Scientist: The target is YpaA, an uncharacterized protein from Lactococcus lactis subsp. lactis. Its sequence is: MTILTIILSLLVALEFFYIMYLETFATSSKTTSRVFNMGKEELERSSVQTLFKNQGIYNGLIGLGLIYAIFFSSAQLEIVRLLLIYIILVALYGSLTSNKKIILTQGGLAILALISSFF

The starting design is a 90-residue minibinder: SADEKLGEKLLEAIKNAEDPAELFIAIMQAVAYAAIEAHKYGKDEKKRKKILKRAKKFEKAIKKRIEEDAPQLAPFLALIRFVIKALESQ

A model of the two together, with the target as the first chain:
Amino acid sequence: MTILTIILSLLVALEFFYIMYLETFATSSKTTSRVFNMGKEELERSSVQTLFKNQGIYNGLIGLGLIYAIFFSSAQLEIVRLLLIYIILVALYGSLTSNKKIILTQGGLAILALISSFF
Amino acid sequence: SADEKLGEKLLEAIKNAEDPAELFIAIMQAVAYAAIEAHKYGKDEKKRKKILKRAKKFEKAIKKRIEEDAPQLAPFLALIRFVIKALESQ
């Protein structure tokens, strides 16, 4: 992998760790409310709390997967590409079902990293 | 130029962001921007000097925010410093 792809993929991992923090550990915070455009009352619902905290763990594990692929895997490029494709497809579904801007705000860096992996 | 305007906007966003998510995004964008510039133009001696100067401005602003109110963003400081070192070595 090129240095550019490594840096962009590390930035993706950091973004996903931050998403995990907001969803799992700061679920009803003002920052989370603003980032996800959800009211505090909505975020404090028991069902939303449970789903958000669990979703945060999934996102954090994706970030860890990228770290593993970059630093500890002999199949570095393959795993990075797989995780980036996963991230992009999930962001695409979100933009098609709720907010088309999601692909640009949440998946955009993953797209850049994936494209850079071919050059 | 348009390049200097975007670089200046990113620098101002790092300095002025009051919201933690805005600060995170601004720093992430600045590091990505610097890495892309280094990859595309790092071998052009004239452009490399401009790119290095911009990356050092980002590094200073990121370091200041880490010391002031965002120590958790220290990994970004390591990344921008890596970009700087790569530019200085070629």

What is its binding site like?

Colleague: It is mostly helical and hydrophobic. Binder helices 2 and 4 lie against target Ile3, Leu4, Ile7, Leu10, Leu11 and Leu14, and the site extends to target Glu15, Tyr18, Arg34 and Leu109. Every structure and effect on binding here comes from computation, not experiment.

Scientist: Call the best design at each point the template. Binder Phe76, in helix 4, rests on target Leu11 and Leu14. Does the Phe76 to Leu mutant bind less well than the starting template?

Colleague: Yes, it is predicted to bind far less well, with no reliable bound arrangement. The smaller leucine probably cannot cover both target leucines as the ring does.

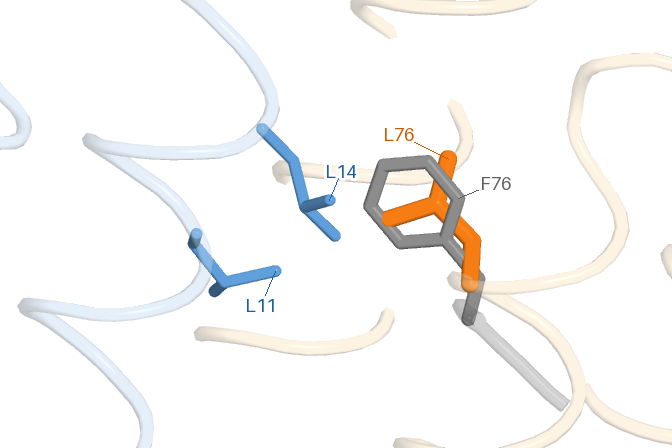
Binder Phe76 to Leu, with the old side chain gray, the new one orange, and target Leu11 and Leu14 blue. Dashes in these pictures mark polar contacts in a single prediction; the text goes by what most predictions agree on, which may be fewer bonds.

Scientist: Binder Asp19, in a loop, forms a salt bridge with target Arg34, and His39, in helix 2, touches target Leu4. Say whether Asp19 to Gln with His39 to Tyr raises binding.

Colleague: It doesn't; predicted binding falls sharply, and the binder's placement becomes uncertain. Glutamine removes a charge and tyrosine adds bulk, so either or both could be responsible.

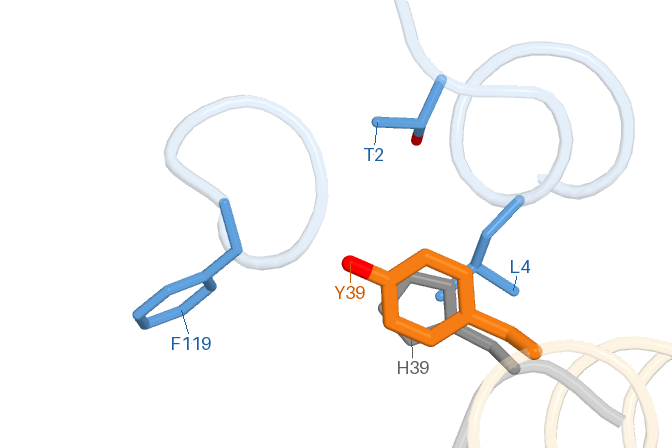
Binder His39 to Tyr, with target Thr2, Leu4 and Phe119.

Scientist: Binder Leu79, in helix 4, lies against target Leu10 and Leu11. Is Leu79 to Trp likely to hurt the interaction?

Colleague: Yes, it is expected to hurt badly. No dependable complex emerges, perhaps because the large indole cannot fit where the helices meet.

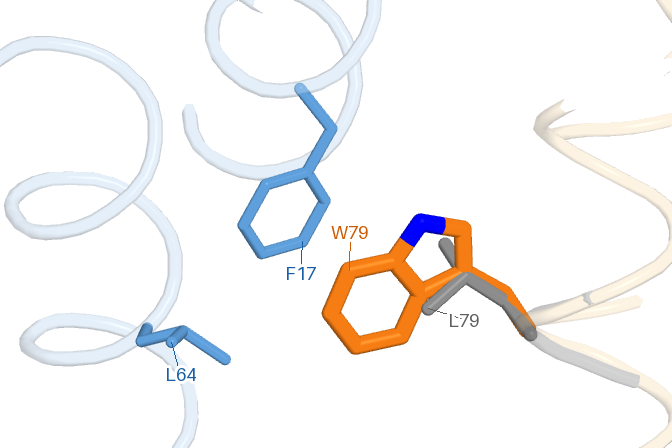
Binder Leu79 to Trp, with the old binder overlaid on the new pose, and target Phe17 and Leu64.

Scientist: Binder Ala34, in helix 2, has no consistent contact with the target. Does Ala34 to Val strengthen the binder's hold?

Colleague: Yes, modelled binding strengthens, and this mutant becomes the template. Valine makes no regular contact either, so the contacts don't explain the gain.

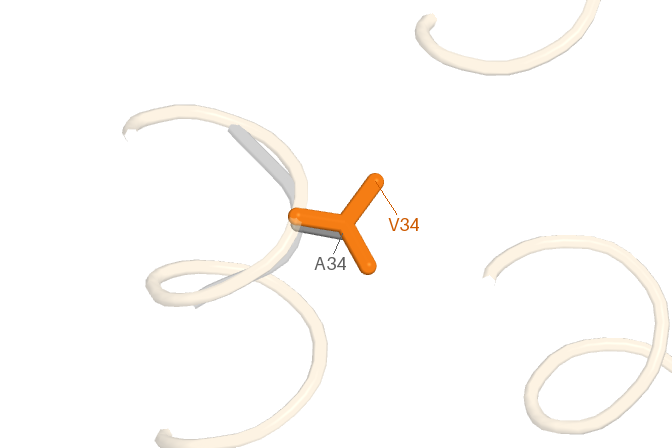
Binder Ala34 to Val, with no target residue near enough to draw.

Scientist: Binder Ile36, also in helix 2, only grazes target Leu4. Relative to the new template, is Ile36 to Phe tighter or looser?

Colleague: Much looser, by prediction. The ring does settle against target Leu4, but binder Met28 loses target Leu11 and Leu109. The extra bulk may shift helix 2, gaining one contact at the expense of others along it.

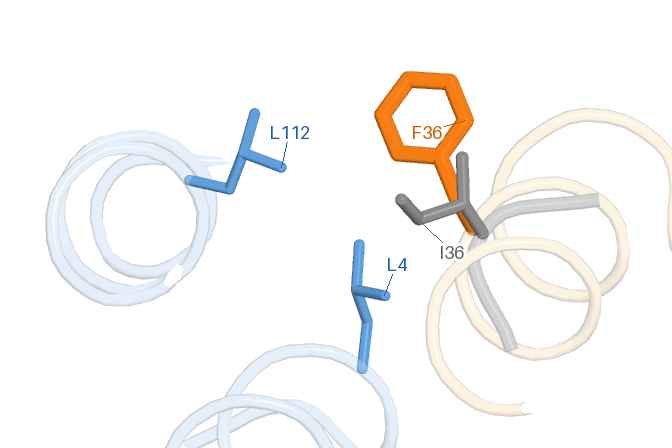
Binder Ile36 to Phe, with target Leu4 and Leu112.

Scientist: In binder helix 4, Phe82 covers target Ile3 and Ile7, while Ala86 has no regular partner. Is Phe82 to Ile with Ala86 to Tyr worth pursuing?

Colleague: Yes, it is predicted to bind slightly better, and both substitutions join the template. Ile82 keeps both contacts, and Tyr86 reaches target Ile3. That may extend the hydrophobic patch, though neither substitution can take the credit alone.

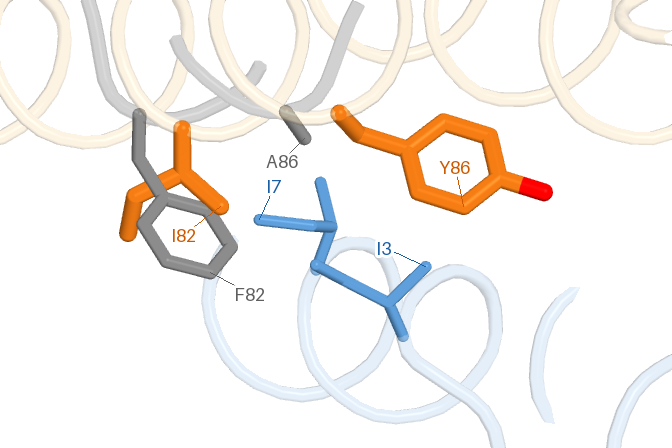
Binder Phe82 to Ile and Ala86 to Tyr, with target Ile3 and Ile7.

Scientist: In binder helix 2, Phe24 contacts target Glu15 and Tyr18, and Met28 contacts target Leu11, Glu15 and Leu109. Does Phe24 to Tyr with Met28 to Tyr bind less well than the template?

Colleague: Yes, far less well in the prediction. Tyr24 loses target Tyr18 and only brushes Glu15, while Tyr28 keeps just the two leucines. A few contacts appear elsewhere, but binder Asp19 loses its salt bridge and Ile82 leaves target Ile3. Together, the larger, more polar side chains may reseat the binder.

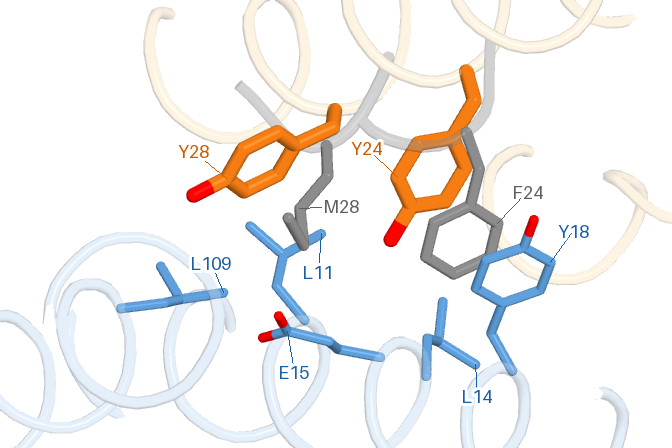
Binder Met28 to Tyr and Phe24 to Tyr, with target Leu11, Leu14, Glu15, Tyr18 and Leu109.

Scientist: Binder Leu23, in helix 2, makes no lasting target contact, and Ile82 touches target Ile3 and Ile7. Say whether Leu23 to Ala with Ile82 to Thr raises binding.

Colleague: It doesn't; computed binding is about flat, so the template stays. Threonine still meets both target isoleucines, probably because it branches as isoleucine does and retains a methyl group for packing.

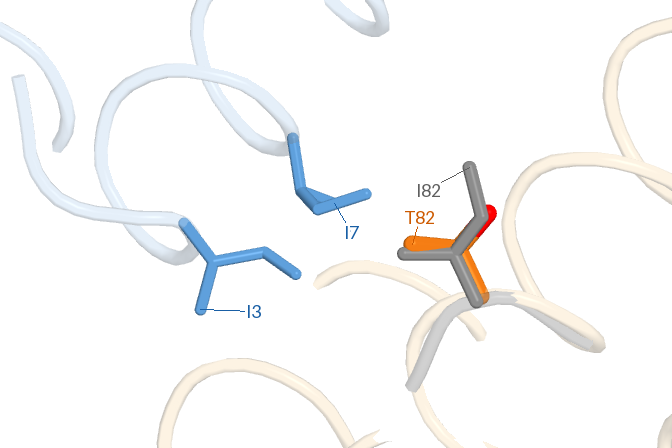
Binder Ile82 to Thr, with target Ile3 and Ile7.

Scientist: Binder His39 sits against target Leu4. Could you tell me whether His39 to Asp is likely to hurt?

Colleague: No, the predicted interaction stays about the same, and the template keeps histidine. Aspartate still touches target Leu4. Binder Pro20 picks up target Thr31 and Arg34, and binder Ala21 picks up target Val35, while binder Ile82 loses both its partners. Those shifts may cancel.

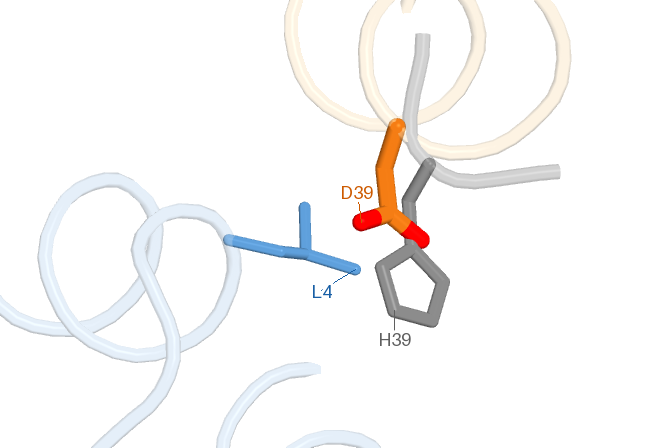
Binder His39 to Asp, with target Leu4.

Scientist: Binder Met28 spans target Leu11, Glu15 and Leu109, and Tyr86 rests on target Ile3. Does Met28 to Ala with Tyr86 to Phe strengthen the hold?

Colleague: No, modelled binding stays roughly where it is, and neither is kept. Ala28 hardly reaches those three residues, while Phe86 retains target Ile3. Binder Glu22 gains a salt bridge to target Arg34 and Ile36 meets target Leu112, though Ala35 leaves target Ile7. The new contacts may compensate for the missing methionine.

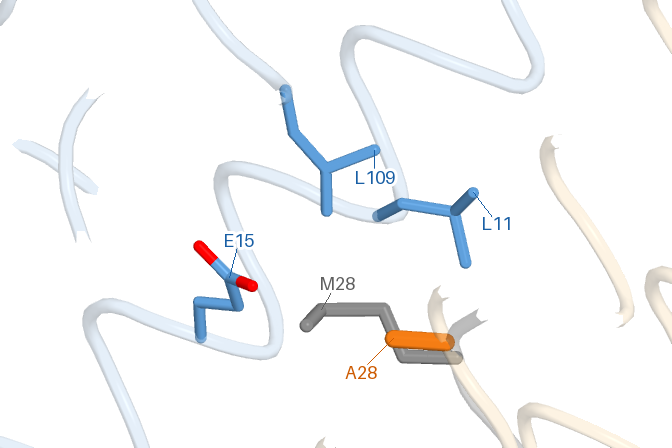
Binder Met28 to Ala, with target Leu11, Glu15 and Leu109.

Scientist: Take that same methionine, with its three partners. Is Met28 to Arg a tighter or a looser binder than the template?

Colleague: Looser, as computed. Arginine forms a salt bridge with target Glu15 and keeps Leu109, but gives up Leu11. Binder Phe24 also loses target Glu15, and Ile82 loses target Ile3, although His39 gains target Thr2. The ion pair probably cannot repay the lost packing and the cost of putting a charge among leucines.

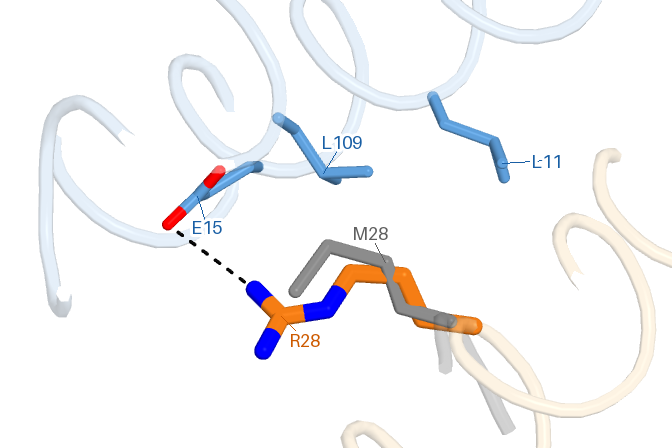
Binder Met28 to Arg, with target Leu11, Glu15 and Leu109.

Scientist: Binder Leu23 has no regular target partner. Is Leu23 to Val worth pursuing?

Colleague: Not for binding, which is predicted to be essentially unchanged, so leucine stays. Valine finds no partner either, which may be why it matters little. Binder Ile25 gains target Ile102, while binder Ile82 and Tyr86 slip off target Ile3.

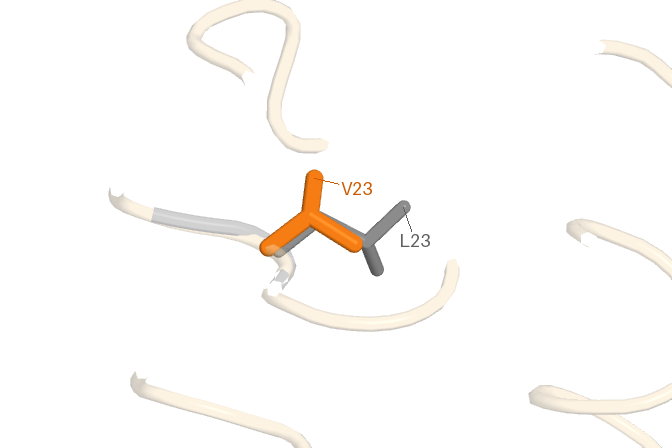
Binder Leu23 to Val, with no target residue close enough to show.

Scientist: In binder helix 2, Phe24 lies against target Glu15 and Tyr18, and Ala35 against target Ile7. Does Phe24 to Lys with Ala35 to Val bind less well than the template?

Colleague: Yes, expected binding is far weaker, and the binder has no trustworthy placement. Losing the aromatic ring could do that, as could crowding target Ile7 with valine. This mutant cannot separate the two.

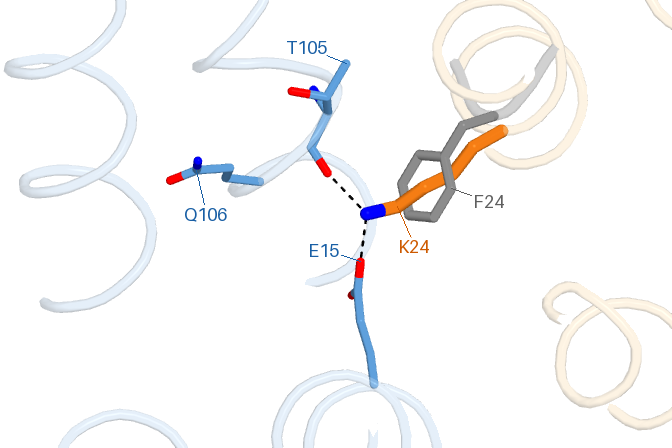
Binder Phe24 to Lys, with the old binder overlaid on the new pose, and target Glu15, Thr105 and Gln106.

Scientist: Neither binder Val34 nor Ile66, in helix 3, touches the target consistently. Say whether Val34 to Ala with Ile66 to Val raises binding.

Colleague: It doesn't; predicted binding is about level, and the template keeps Val34 and Ile66. Neither new residue engages the target. Binder Glu22 and Ile25 reach target Lys101, and Ile82 loses target Ile3. Valine at 34 helps in the starting design, and these contacts leave it unclear why reversing it here has no evident cost.

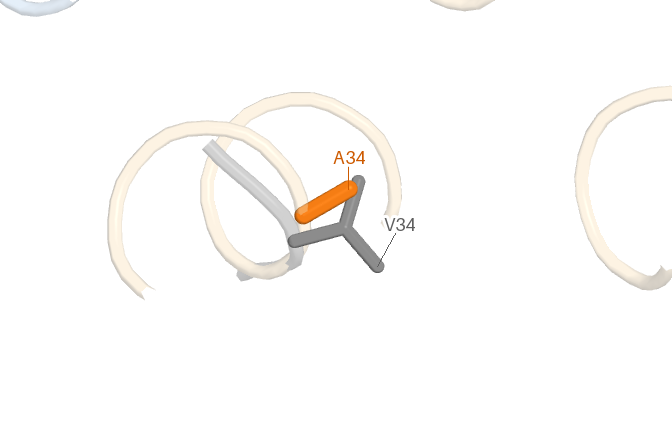
Binder Val34 to Ala, with no target residue near enough to draw.

Scientist: Binder Pro75, in helix 4, touches target Leu14. Is Pro75 to Trp likely to hurt the interaction?

Colleague: Yes, the predicted loss is large. Tryptophan still touches target Leu14, and the binder even adds contacts with target Thr2, Arg34 and Ile102, so contacts don't account for it. Proline's compact, rigid ring may help shape this part of the helix.

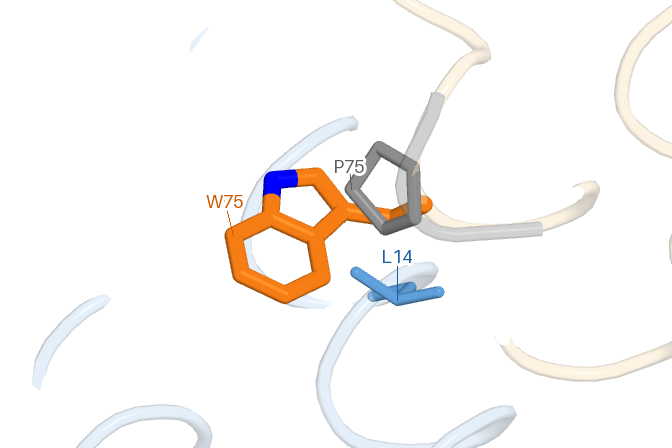
Binder Pro75 to Trp, with target Leu14.

Scientist: Back at binder His39, beside target Leu4, does His39 to Gly strengthen the hold?

Colleague: No, modelled binding gets much weaker, with no convincing bound structure. Glycine offers target Leu4 no side chain and tends to destabilize helices, and either effect could contribute.

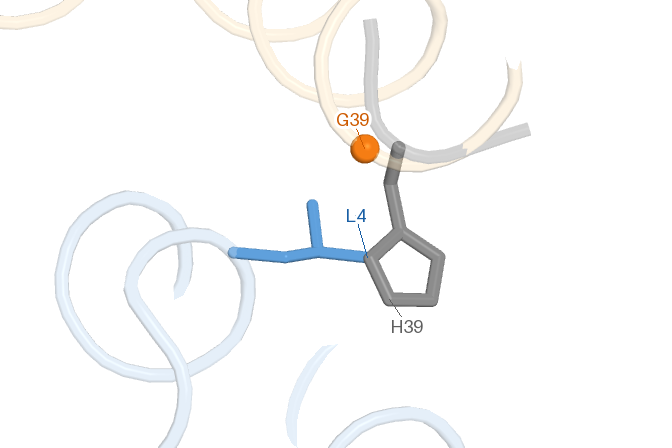
Binder His39 to Gly, with target Leu4.

Scientist: Binder Glu22, in helix 2, has no persistent target contact in the template. Is the Glu22 to Asp mutant tighter or looser?

Colleague: Tighter, by prediction, and it becomes the template. Asp22 forms a salt bridge with target Arg34, alongside binder Asp19. The charge is the same, so the likely reason is geometry: a shorter, less flexible side chain may hold its carboxylate more steadily by the arginine.

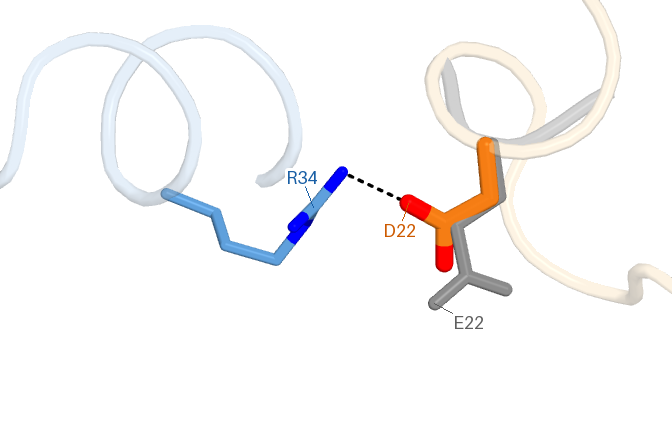
Binder Glu22 to Asp, with target Arg34.

Scientist: Binder His39 still rests on target Leu4 in this template. Is His39 to Met worth pursuing?

Colleague: No, it is predicted to bind worse, even though methionine touches both target Ile3 and Leu4. The contacts don't explain that. Since aspartate is tolerated and glycine is not, this position may prefer a polar side chain of modest size.

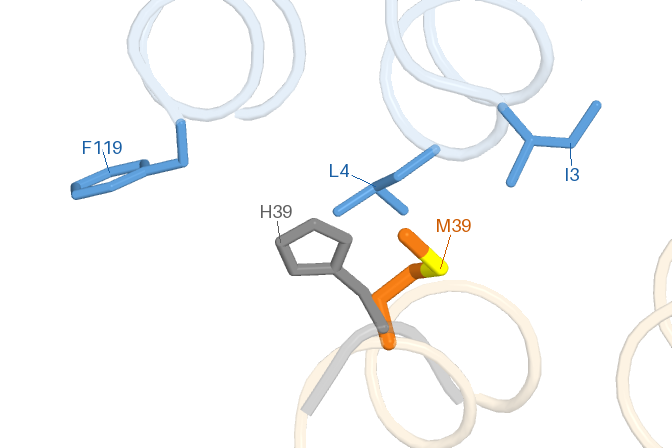
Binder His39 to Met, with target Ile3, Leu4 and Phe119.

Scientist: Which design ranks best overall?

Colleague: The one carrying Glu22 to Asp, Ala34 to Val, Phe82 to Ile and Ala86 to Tyr. It is predicted to bind far better than the start, with a confidently modelled interface. Its sequence is: SADEKLGEKLLEAIKNAEDPADLFIAIMQAVAYVAIEAHKYGKDEKKRKKILKRAKKFEKAIKKRIEEDAPQLAPFLALIRIVIKYLESQ

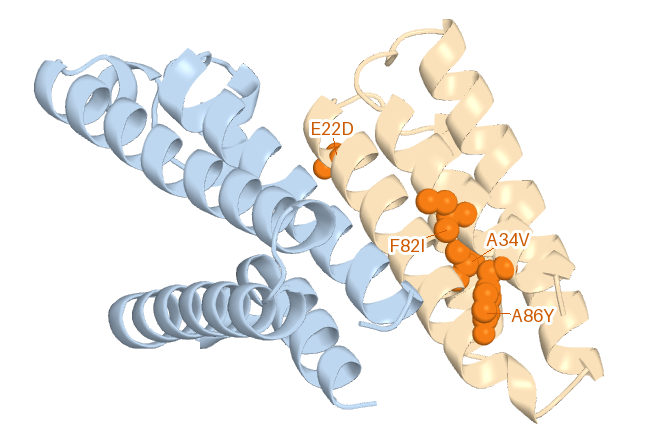
The whole final complex, with the target pale blue, the binder pale orange, and side chains that differ from the start as orange spheres.

Scientist: So what does this target want from a binder?

Colleague: The predictions favor a closely fitted hydrophobic face with acidic residues at one end. On binder helix 4, that means compact Pro75 on target Leu14, aromatic Phe76 on target Leu11 and Leu14, and medium-sized Leu79 on target Leu10 and Leu11. Binder positions 82 and 86, over target Ile3 and Ile7, seem more forgiving, with a slight preference for isoleucine and tyrosine together over the starting pair.

On binder helix 2, Ala21 makes a backbone hydrogen bond to target Tyr18, and Val31 meets target Leu11. The predictions favor keeping binder Phe24 and a small Ala35, though that evidence comes from paired substitutions. Binder position 28 suits methionine, with alanine tolerated alongside Phe86, and position 39 suits histidine or aspartate. Aspartates at binder positions 19 and 22 pair with target Arg34, while any benefit from binder Val34 appears indirect.

The predictions disfavor large rings at binder positions 36, 75 and 79, leucine at 76, arginine at 28, and glycine or methionine at 39. Several of those add contacts and still lower predicted binding, so a new contact is most promising when the existing packing stays intact.